# Side-chain replacements in a nanobody against ribosomal RNA small subunit methyltransferase G

Target, bacterial ribosomal RNA small subunit methyltransferase G: MSERFIKTLSEGLSIMNLNPQGEVLRSFATYFNELKRWSAAYNITSLRDEREIALMLFLDSLLYLRAFRQKPGLKILDVGSGGGFPGLVIKVAIPMVEVTLLEPSRKRVAFLRHIIKKLKLHGADVVQGSIEDFVKVPRLYDVITTKALFRLYDFITKAAPLISDGGILVLSKGPNYGEELDEAERKLQERIKDYSIDIIPLAIPTTGIERNIIVVKKQNPSDTPGR

Starting nanobody, numbered sequentially along its chain: QVQLVESGGGLVQAGGSLRLSCAASGYNVRIGIMGWFRQAPGKEREGVAAMDFESGQALYADSVKGRFTISRDKGKNTVYLQMDSLKPEDTATYYCAAITDDSSRSAFRHWGQGTQVTVSS

The predicted pose of the binder on its target:
């Protein structure tokens, strides 16, 4: 039973000017039903209400699409993916991107792999582990996302080795994001000049819940004109 | 072992059209996603259009949306790129690429050798 989930999701997508094909909506319904089923036995998410799940997990994840231009083969890393938020939701919405879901929990990894198999997703991979261990393997990503509880400074420093040239980090923060910006500027010192930080002020559709999408772009080390 | 072979490139005047094709071959080939990437001299390779073979969903780069159309023939493991309203900035080597159903291959790892598309003004 997913009628309230689909109604809430569809209303939110319309407000966001996202009109996915029916196949994508059916995939989200399947994802939701499996999330509910697995959460009954495991701690995938503590949320139980269909409307709340649609808003706080699915639509909240889809706000991340505002941070980047979509194109085939874009390489996305989702750090602390949990039940797949935002990384697997993004993958369902734009199936031609490459997504790696990094998650330390064995049970959540099993869930993510189950969803990938159930939805027959291609170009999605799940890695069990922490970002601290993951950075030991030389790999670069165009977009690095997190919905996990990272302070902005901590995420920048931990994810920096994984950002491709011109790549971005994307986080979502509530109204108090200014304190995290100040912390990052203070702690990065001269390194703050290696990044440009943009804020996209949004809200979860149909709600007044503020979500500021923070986009951290790695600056090119050399922009010397005429060279 | 999967092999991708492109065809259909060439020289065309601005405003013209070309149709690229790419056939995948190999033993027990199961295509998940197939698509087209391009690389102009001095630029990074970029995704142009791709299609999920199961669902038929397509994704296009913004620069080609409305001008290019990707399609597939599942029986032939073939993807096509119809390129209309071509512009000089579309000039590039066009590569076919695929993600197969092999569980160890979660990225575009199969690539063709490329076909040249040149759009003259």
């Amino acid at each position: 039973m997913s009628e309230r989930f689909i109604k809430t999701l569809s209303e939110g997508l319309s407000i966001m000017n996202l009109n996915p094909q029916g196949e994508v909506l059916r995939s989200f319904a399947t994802y939701f039903n499996e999330l509910k089923r697995w959460s009954a036995a495991y701690n995938i998410t503590s949320l139980r209400d269909e409307r709340e799940i649609a808003l706080m997990l699915f639509l909240d994840s889809l706000l991340y699409l505002r941070a980047f231009r979509q194109k085939p083969g874009l390489k996305i890393l989702d750090v602390g993916s949990g039940g797949g938020f935002p990384g697997l939701v993004i993958k369902v919405a734009i199936p031609m991107v490459e997504v790696t879901l990094l998650e330390p929990s064995r049970k959540r990894v099993a869930f993510l792999r189950h969803i990938i198999k159930k939805l027959k997703l291609h170009g999605a991979d799940v890695v069990q582990g922490s970002i601290e261990d993951f950075v030991k393997v030389p790999r670069l990503y165009d977009v690095i996302t997190t919905k996990a509880l990272f302070r902005l400074y901590d995420f920048i420093t931990k994810a920096a080795p994984l950002i491709s040239d011109g790549g971005i980090l994307v986080l979502s923060k509530g109204p108090n994001y200014g304190e995290e910006l100040d912390e990052a500027e203070r702690k990065l010192q001269e390194r703050i000049k290696d990044y440009s930080i943009d804020i996209i002020p949004l809200a979860i559709p149909t709600t007044g819940i503020e979500r500021n999408i923070i986009v951290v772009k790695k600056q090119n080390p050399s922009d010397t004109p005429g060279r | 072992q999967v092999q991708l072979v492109e065809s259909g490139g060439g020289l065309v005047q601005a405003g013209g059209s070309l149709r690229l094709s790419c056939a995948a071959s190999g033993y027990n080939v199961r295509i998940g996603i197939m698509g087209w990437f391009r690389q102009a001299p001095g630029k990074e390779r970029e995704g142009v259009a791709a299609m999920d073979f199961e669902s038929g969903q397509a994704l296009y780069a913004d620069s080609v949306k409305g001008r290019f159309t990707i399609s597939r023939d599942k029986g032939k493991n073939t993807v096509y790129l119809q390129m209309d309203s071509l512009k000089p900035e579309d000039t590039a080597t066009y590569y076919c690429a695929a993600i197969t159903d092999d569980s160890s291959r979660s990225a575009f790892r199969h690539w063709g050798q490329g076909t040249q598309v040149t759009v003259s003004s």

Every structure and effect described here came from computational prediction, not from measurement.

1. Changing the binder's isoleucine 99 to tyrosine, in CDR3, made predicted binding fall sharply. Ile99 had rested against the target's His122, but the mutant could not be placed on the target with confidence. A large aromatic ring may not fit where the smaller, branched side chain sat. The starting design remained the running best.

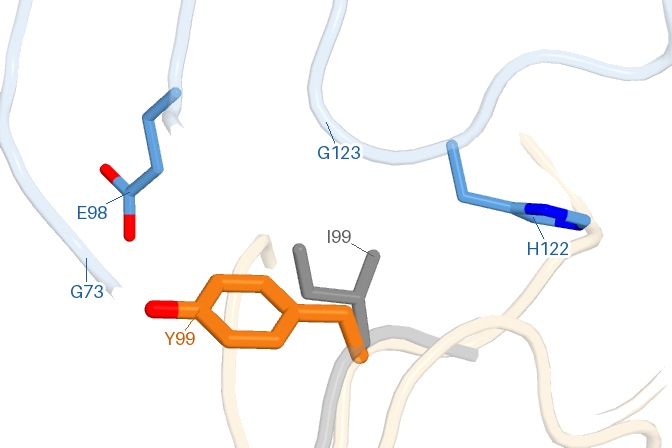
Isoleucine 99 to tyrosine, overlaid on the earlier pose near target Gly73, Glu98, His122 and Gly123, with the old side chain gray, the new one orange and target residues blue. The close-ups each come from a single predicted structure, whose polar contacts are dashed; the discussion ignores those that don't recur across predictions.

2. For the mutant combining isoleucine 33 to glutamate in CDR1 with alanine 50 to tyrosine in CDR2, predicted affinity dropped far below the running best. Ile33 had lain against target Met96 and His122, and Ala50 against Pro72 and Met96. No reliable binding mode emerged. Either a charge or a bulky ring could disturb this largely nonpolar patch, and both replacements were discarded.

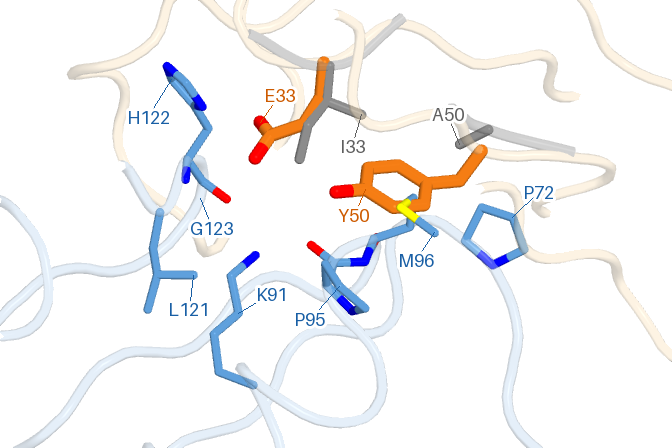
Isoleucine 33 to glutamate and alanine 50 to tyrosine, overlaid on the earlier pose near target Pro72, Met96 and His122.

3. Two loop replacements, glycine 32 to leucine in CDR1 and aspartate 52 to tyrosine in CDR2, greatly weakened modelled binding. Gly32 had only grazed target His122, and Asp52 had grazed Met96. The mutant had no dependable pose and was dropped. Light contact does not guarantee spare room, although either larger side chain could have been responsible.

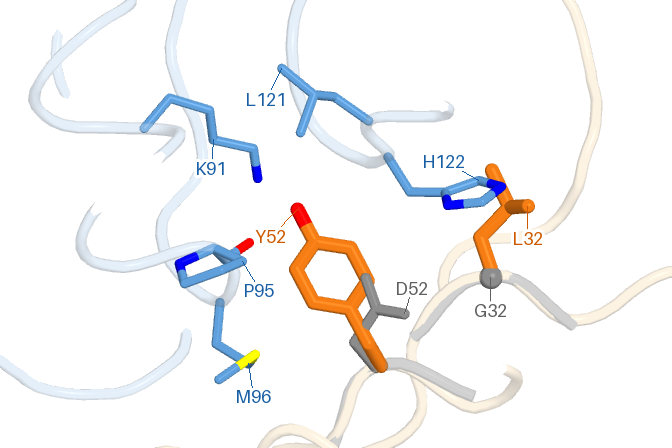
Glycine 32 to leucine and aspartate 52 to tyrosine, overlaid on the earlier pose near target Pro95, Met96 and His122.

4. After glutamate 54 to aspartate in CDR2 and aspartate 101 to serine in CDR3, the binder was predicted to hold on about as tightly as the running best. Position 54 traded a faint contact with target Lys120 for one with His122. Ser101 merely brushed His122, to which Asp101 had made a hydrogen bond, suggesting that this bond was dispensable. The pair was not kept.

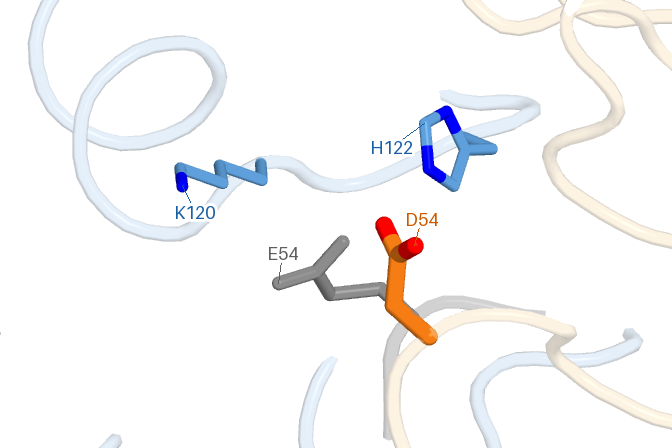
Glutamate 54 to aspartate, with target Lys120 and His122.

5. With aspartate 101 to arginine installed, the nanobody was an essentially equivalent binder in the prediction. Arg101 leaned on target His122 in place of the hydrogen bond, and the binder's Ser106 gained contact with target Ala124. Tolerance of a charge reversal implied that position 101 did not need an acid. The running best was unchanged.

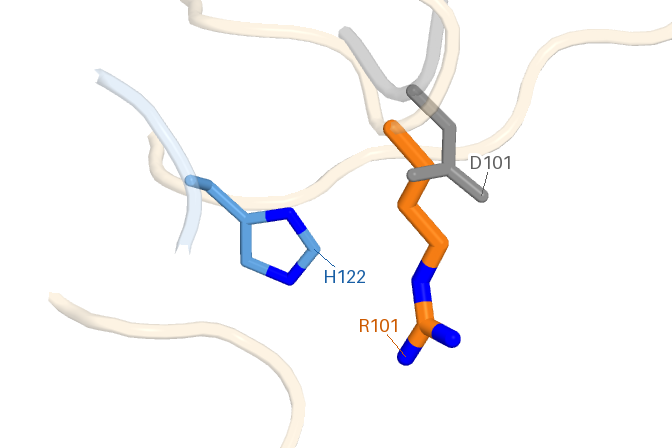
Aspartate 101 to arginine, with target His122.

6. Changing isoleucine 33 to valine left predicted binding about where it was. The shorter side chain kept target Met96 but lost His122. Elsewhere, the binder's Asp52 met target Pro95 and its Gln57 formed a hydrogen bond to the backbone of Ala93, while its Phe108 stopped packing against Glu98. These gains and losses may have cancelled, and Ile33 was retained.

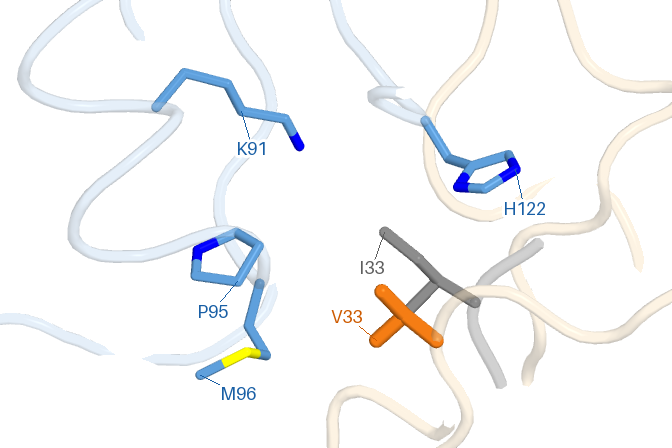
Isoleucine 33 to valine, with target Lys91, Pro95, Met96 and His122.

7. For the glycine 32 to valine mutant, computed affinity fell relative to the running best. Val32 pressed against target His122, which glycine had scarcely reached. However, the binder's Ile33 lost its contact with that histidine, Asp101 lost its hydrogen bond to it, and Phe108 lost its packing against target Glu98. The added bulk apparently displaced more than it contributed, so glycine stayed.

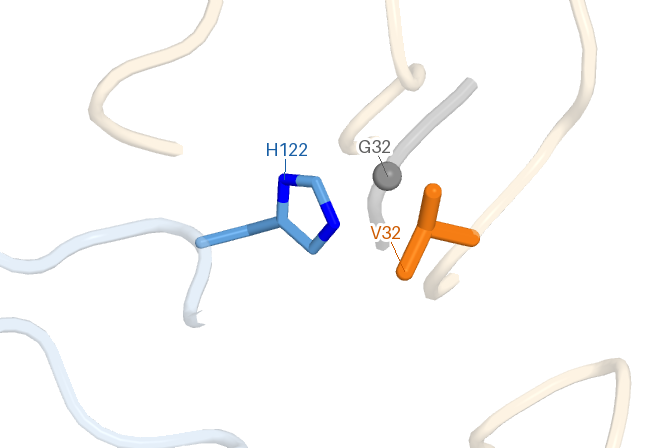
Glycine 32 to valine, with target His122.

8. A pair of CDR2 replacements, glutamate 54 to tyrosine and leucine 59 to isoleucine, severely weakened predicted binding. Glu54 had been peripheral, near target Lys120, whereas Leu59 had fitted against Lys71, Pro72 and Met96. The mutant gave no trustworthy complex and was set aside. Isoleucine branches closer to the backbone and might have spoiled that fit, but the tyrosine could not be ruled out.

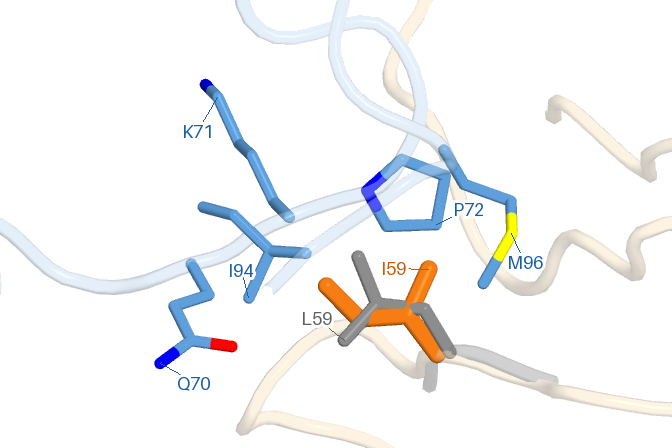
Leucine 59 to isoleucine, with target Lys71, Pro72, Ile94 and Met96.

9. After serine 55 to alanine in CDR2 and isoleucine 99 to threonine, the binder was expected to hold on far more loosely than the running best. Ser55 had only skimmed target Glu23, and the mutant's position on the target was uncertain. The smaller, more polar threonine may have been a poor substitute for Ile99 against target His122, though its effect was not isolated. Neither replacement was kept.

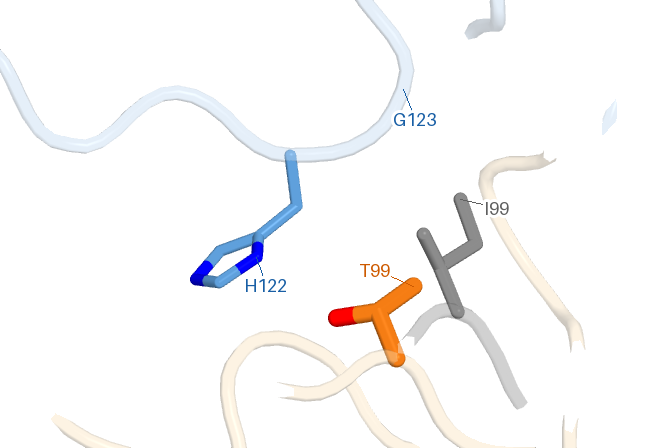
Isoleucine 99 to threonine, with target His122 and Gly123.

10. With isoleucine 33 to leucine and isoleucine 99 to methionine installed, the nanobody was a much inferior binder in the model. Both isoleucines had contacted target His122, and no convincing pose was found without them. Since the new side chains were also hydrophobic, shape probably mattered at one or both positions. The starting design remained the running best.

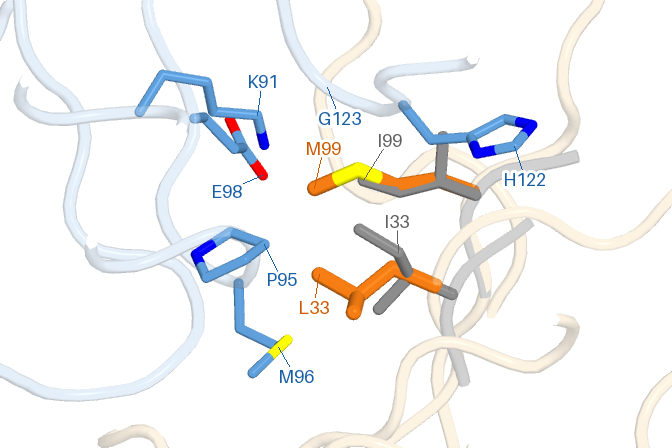
Isoleucine 33 to leucine and isoleucine 99 to methionine, overlaid on the earlier pose near target Met96, Glu98 and His122.

11. Making aspartate 52 to tryptophan together with serine 106 to arginine, in CDR3, sent predicted binding steeply down. Asp52 had been at the edge of target Met96, and Ser106 had sat against Asp125. Arginine might in principle pair with that acid, but the mutant yielded no reliable complex and was rejected. Crowding by either large side chain was a possible cause.

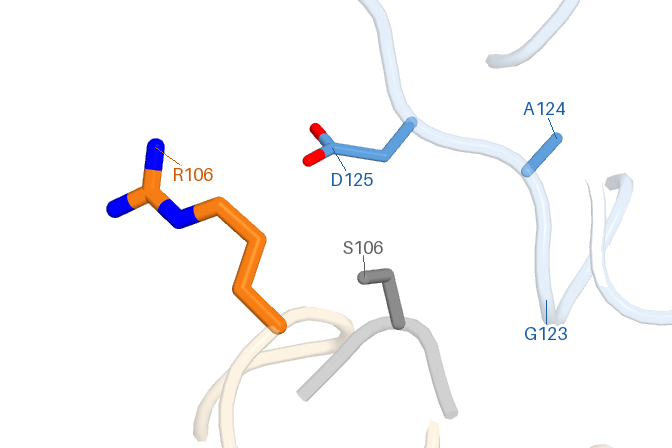
Serine 106 to arginine, overlaid on the earlier pose near target Gly123, Ala124 and Asp125.

12. For the mutant carrying glutamine 57 to leucine in CDR2 and aspartate 101 to serine, predicted affinity rose. Gln57 had rested on target Pro95, whereas Leu57 settled against Gln21. Ser101 again gave up the hydrogen bond to target His122 for a light touch. Because that serine had been part of a neutral pair in mutant 4, the nonpolar leucine was the likelier contributor, although it was not tested alone. This mutant became the running best.

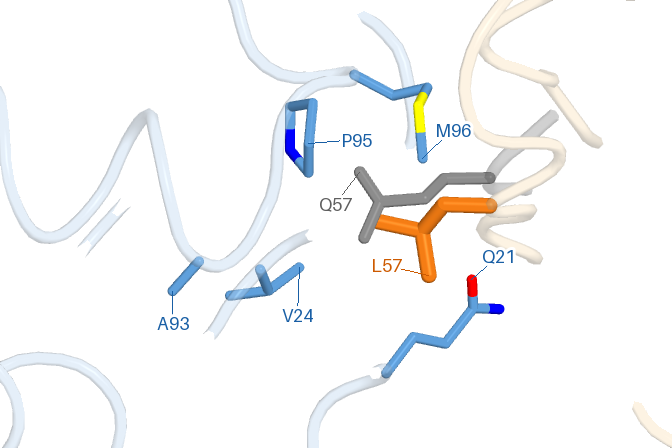
Glutamine 57 to leucine, with target Gln21, Val24, Pro95 and Met96.

13. Replacements in CDR2 and CDR3, aspartate 52 to leucine and phenylalanine 108 to leucine, greatly weakened computed binding. Asp52 had lightly touched target Met96 and His122. Phe108 had lain against Gly73 and Glu98, with a backbone hydrogen bond to the latter. The mutant could not be positioned reliably, perhaps because it lacked the flat ring, though every mutant altering Asp52 had fared similarly. Both replacements were dropped.

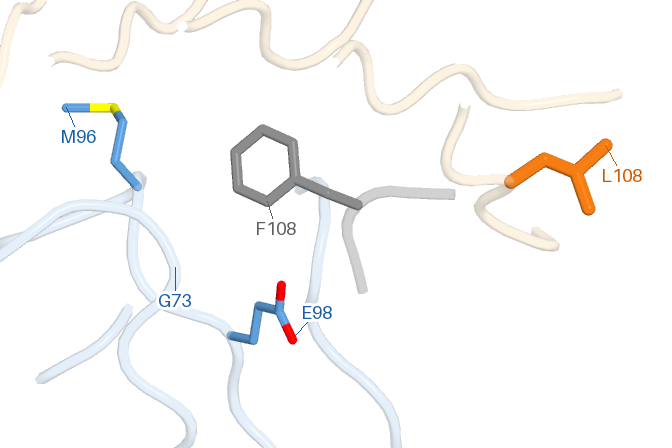
Phenylalanine 108 to leucine, overlaid on the earlier pose near target Gly73, Met96 and Glu98.

14. After serine 106 to alanine and alanine 107 to arginine, both in CDR3, the binder was predicted to hold on more tightly than the running best. In that design Ser106 had contacted target Ala124 and Asp125, while Ala106 kept only Ala124. Ala107 had hardly reached target Glu98 and Gly123, but Arg107 lay against Glu98. A long, basic side chain plausibly suited this acid, despite the nearby positive charge of target Arg139, though no salt bridge was seen. Both replacements were carried forward, their separate contributions unknown.

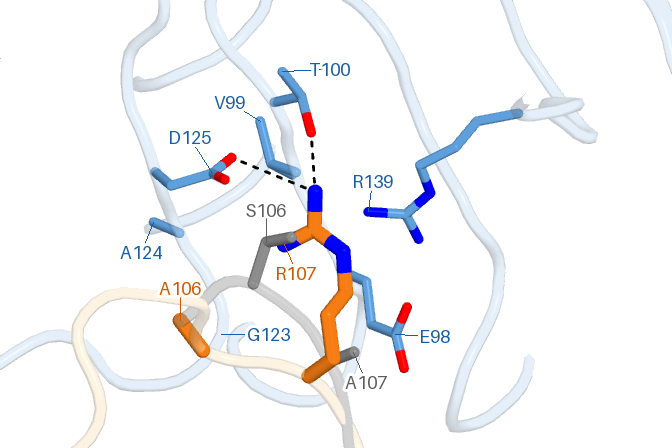
Serine 106 to alanine and alanine 107 to arginine, with target Glu98, Ala124, Asp125 and Arg139.

15. With alanine 58 to threonine installed in CDR2, the nanobody was predicted to be a superior binder. Ala58 had just brushed target Met96, and Thr58 brushed both Met96 and Gln21. Such faint contacts did not explain the gain. Threonine favors extended backbones and may have steadied the segment between the binder's Leu57 and Leu59. This mutant became the running best.

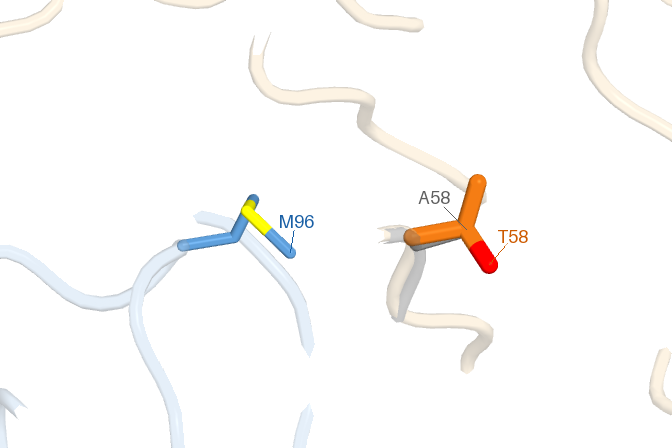
Alanine 58 to threonine, with target Met96.

16. Changing isoleucine 31 to leucine in CDR1 and leucine 57 to glutamine made predicted binding fall sharply. Position 31 had no stable target contact either way. Leu57 had by now spanned target Gln21, Glu23 and Val24, whereas Gln57 contacted only Gln21, adding a hydrogen bond to its backbone. The binder's Ala106 gained target Gly123, but Ser101 lost a hydrogen bond to His122 that had appeared in the running best. The narrower packing at position 57 was a plausible cause, though an indirect effect of Leu31 remained possible. The pair was discarded.

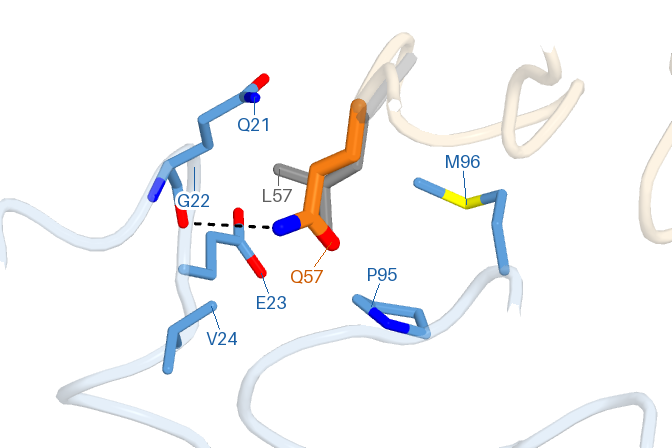
Leucine 57 to glutamine, with target Gln21, Glu23 and Val24.

Mutant 15 was the best design overall, with a confidently modelled interface and far better predicted binding than the start. It carried glutamine 57 to leucine, alanine 58 to threonine, aspartate 101 to serine, serine 106 to alanine and alanine 107 to arginine.

Final nanobody: QVQLVESGGGLVQAGGSLRLSCAASGYNVRIGIMGWFRQAPGKEREGVAAMDFESGLTLYADSVKGRFTISRDKGKNTVYLQMDSLKPEDTATYYCAAITSDSSRARFRHWGQGTQVTVSS

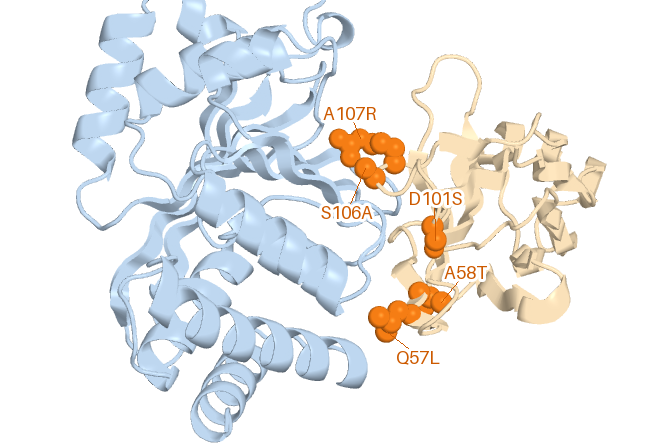
The whole final complex, with the target pale blue, the binder pale orange and side chains that differ from the start as orange spheres.

Against this target, the predictions favored closely fitted nonpolar side chains at the center: the binder's Ala50 and Leu59 on target Pro72 and Met96, Ile33 (or valine) on Met96, Ile99 on His122, and the rings of Phe37 and Phe108 beside Gly73. Around them, the best design paired its Asp62 with target Arg69 in a salt bridge and made backbone hydrogen bonds from Arg105 to target Gly123 and from Phe108 to Glu98.

At the edges, the predictions favored leucine at binder position 57 against target Gln21, Glu23 and Val24, threonine at 58, and a small residue at 106 together with arginine at 107 beside target Glu98. Position 101 accepted acidic, basic or small polar side chains. The changes to avoid were added bulk at Gly32 and tyrosine at 99. Other replacements of Ile99, and those of Ala50, Asp52, Leu59 and Phe108, also looked risky, although that evidence came only from paired replacements.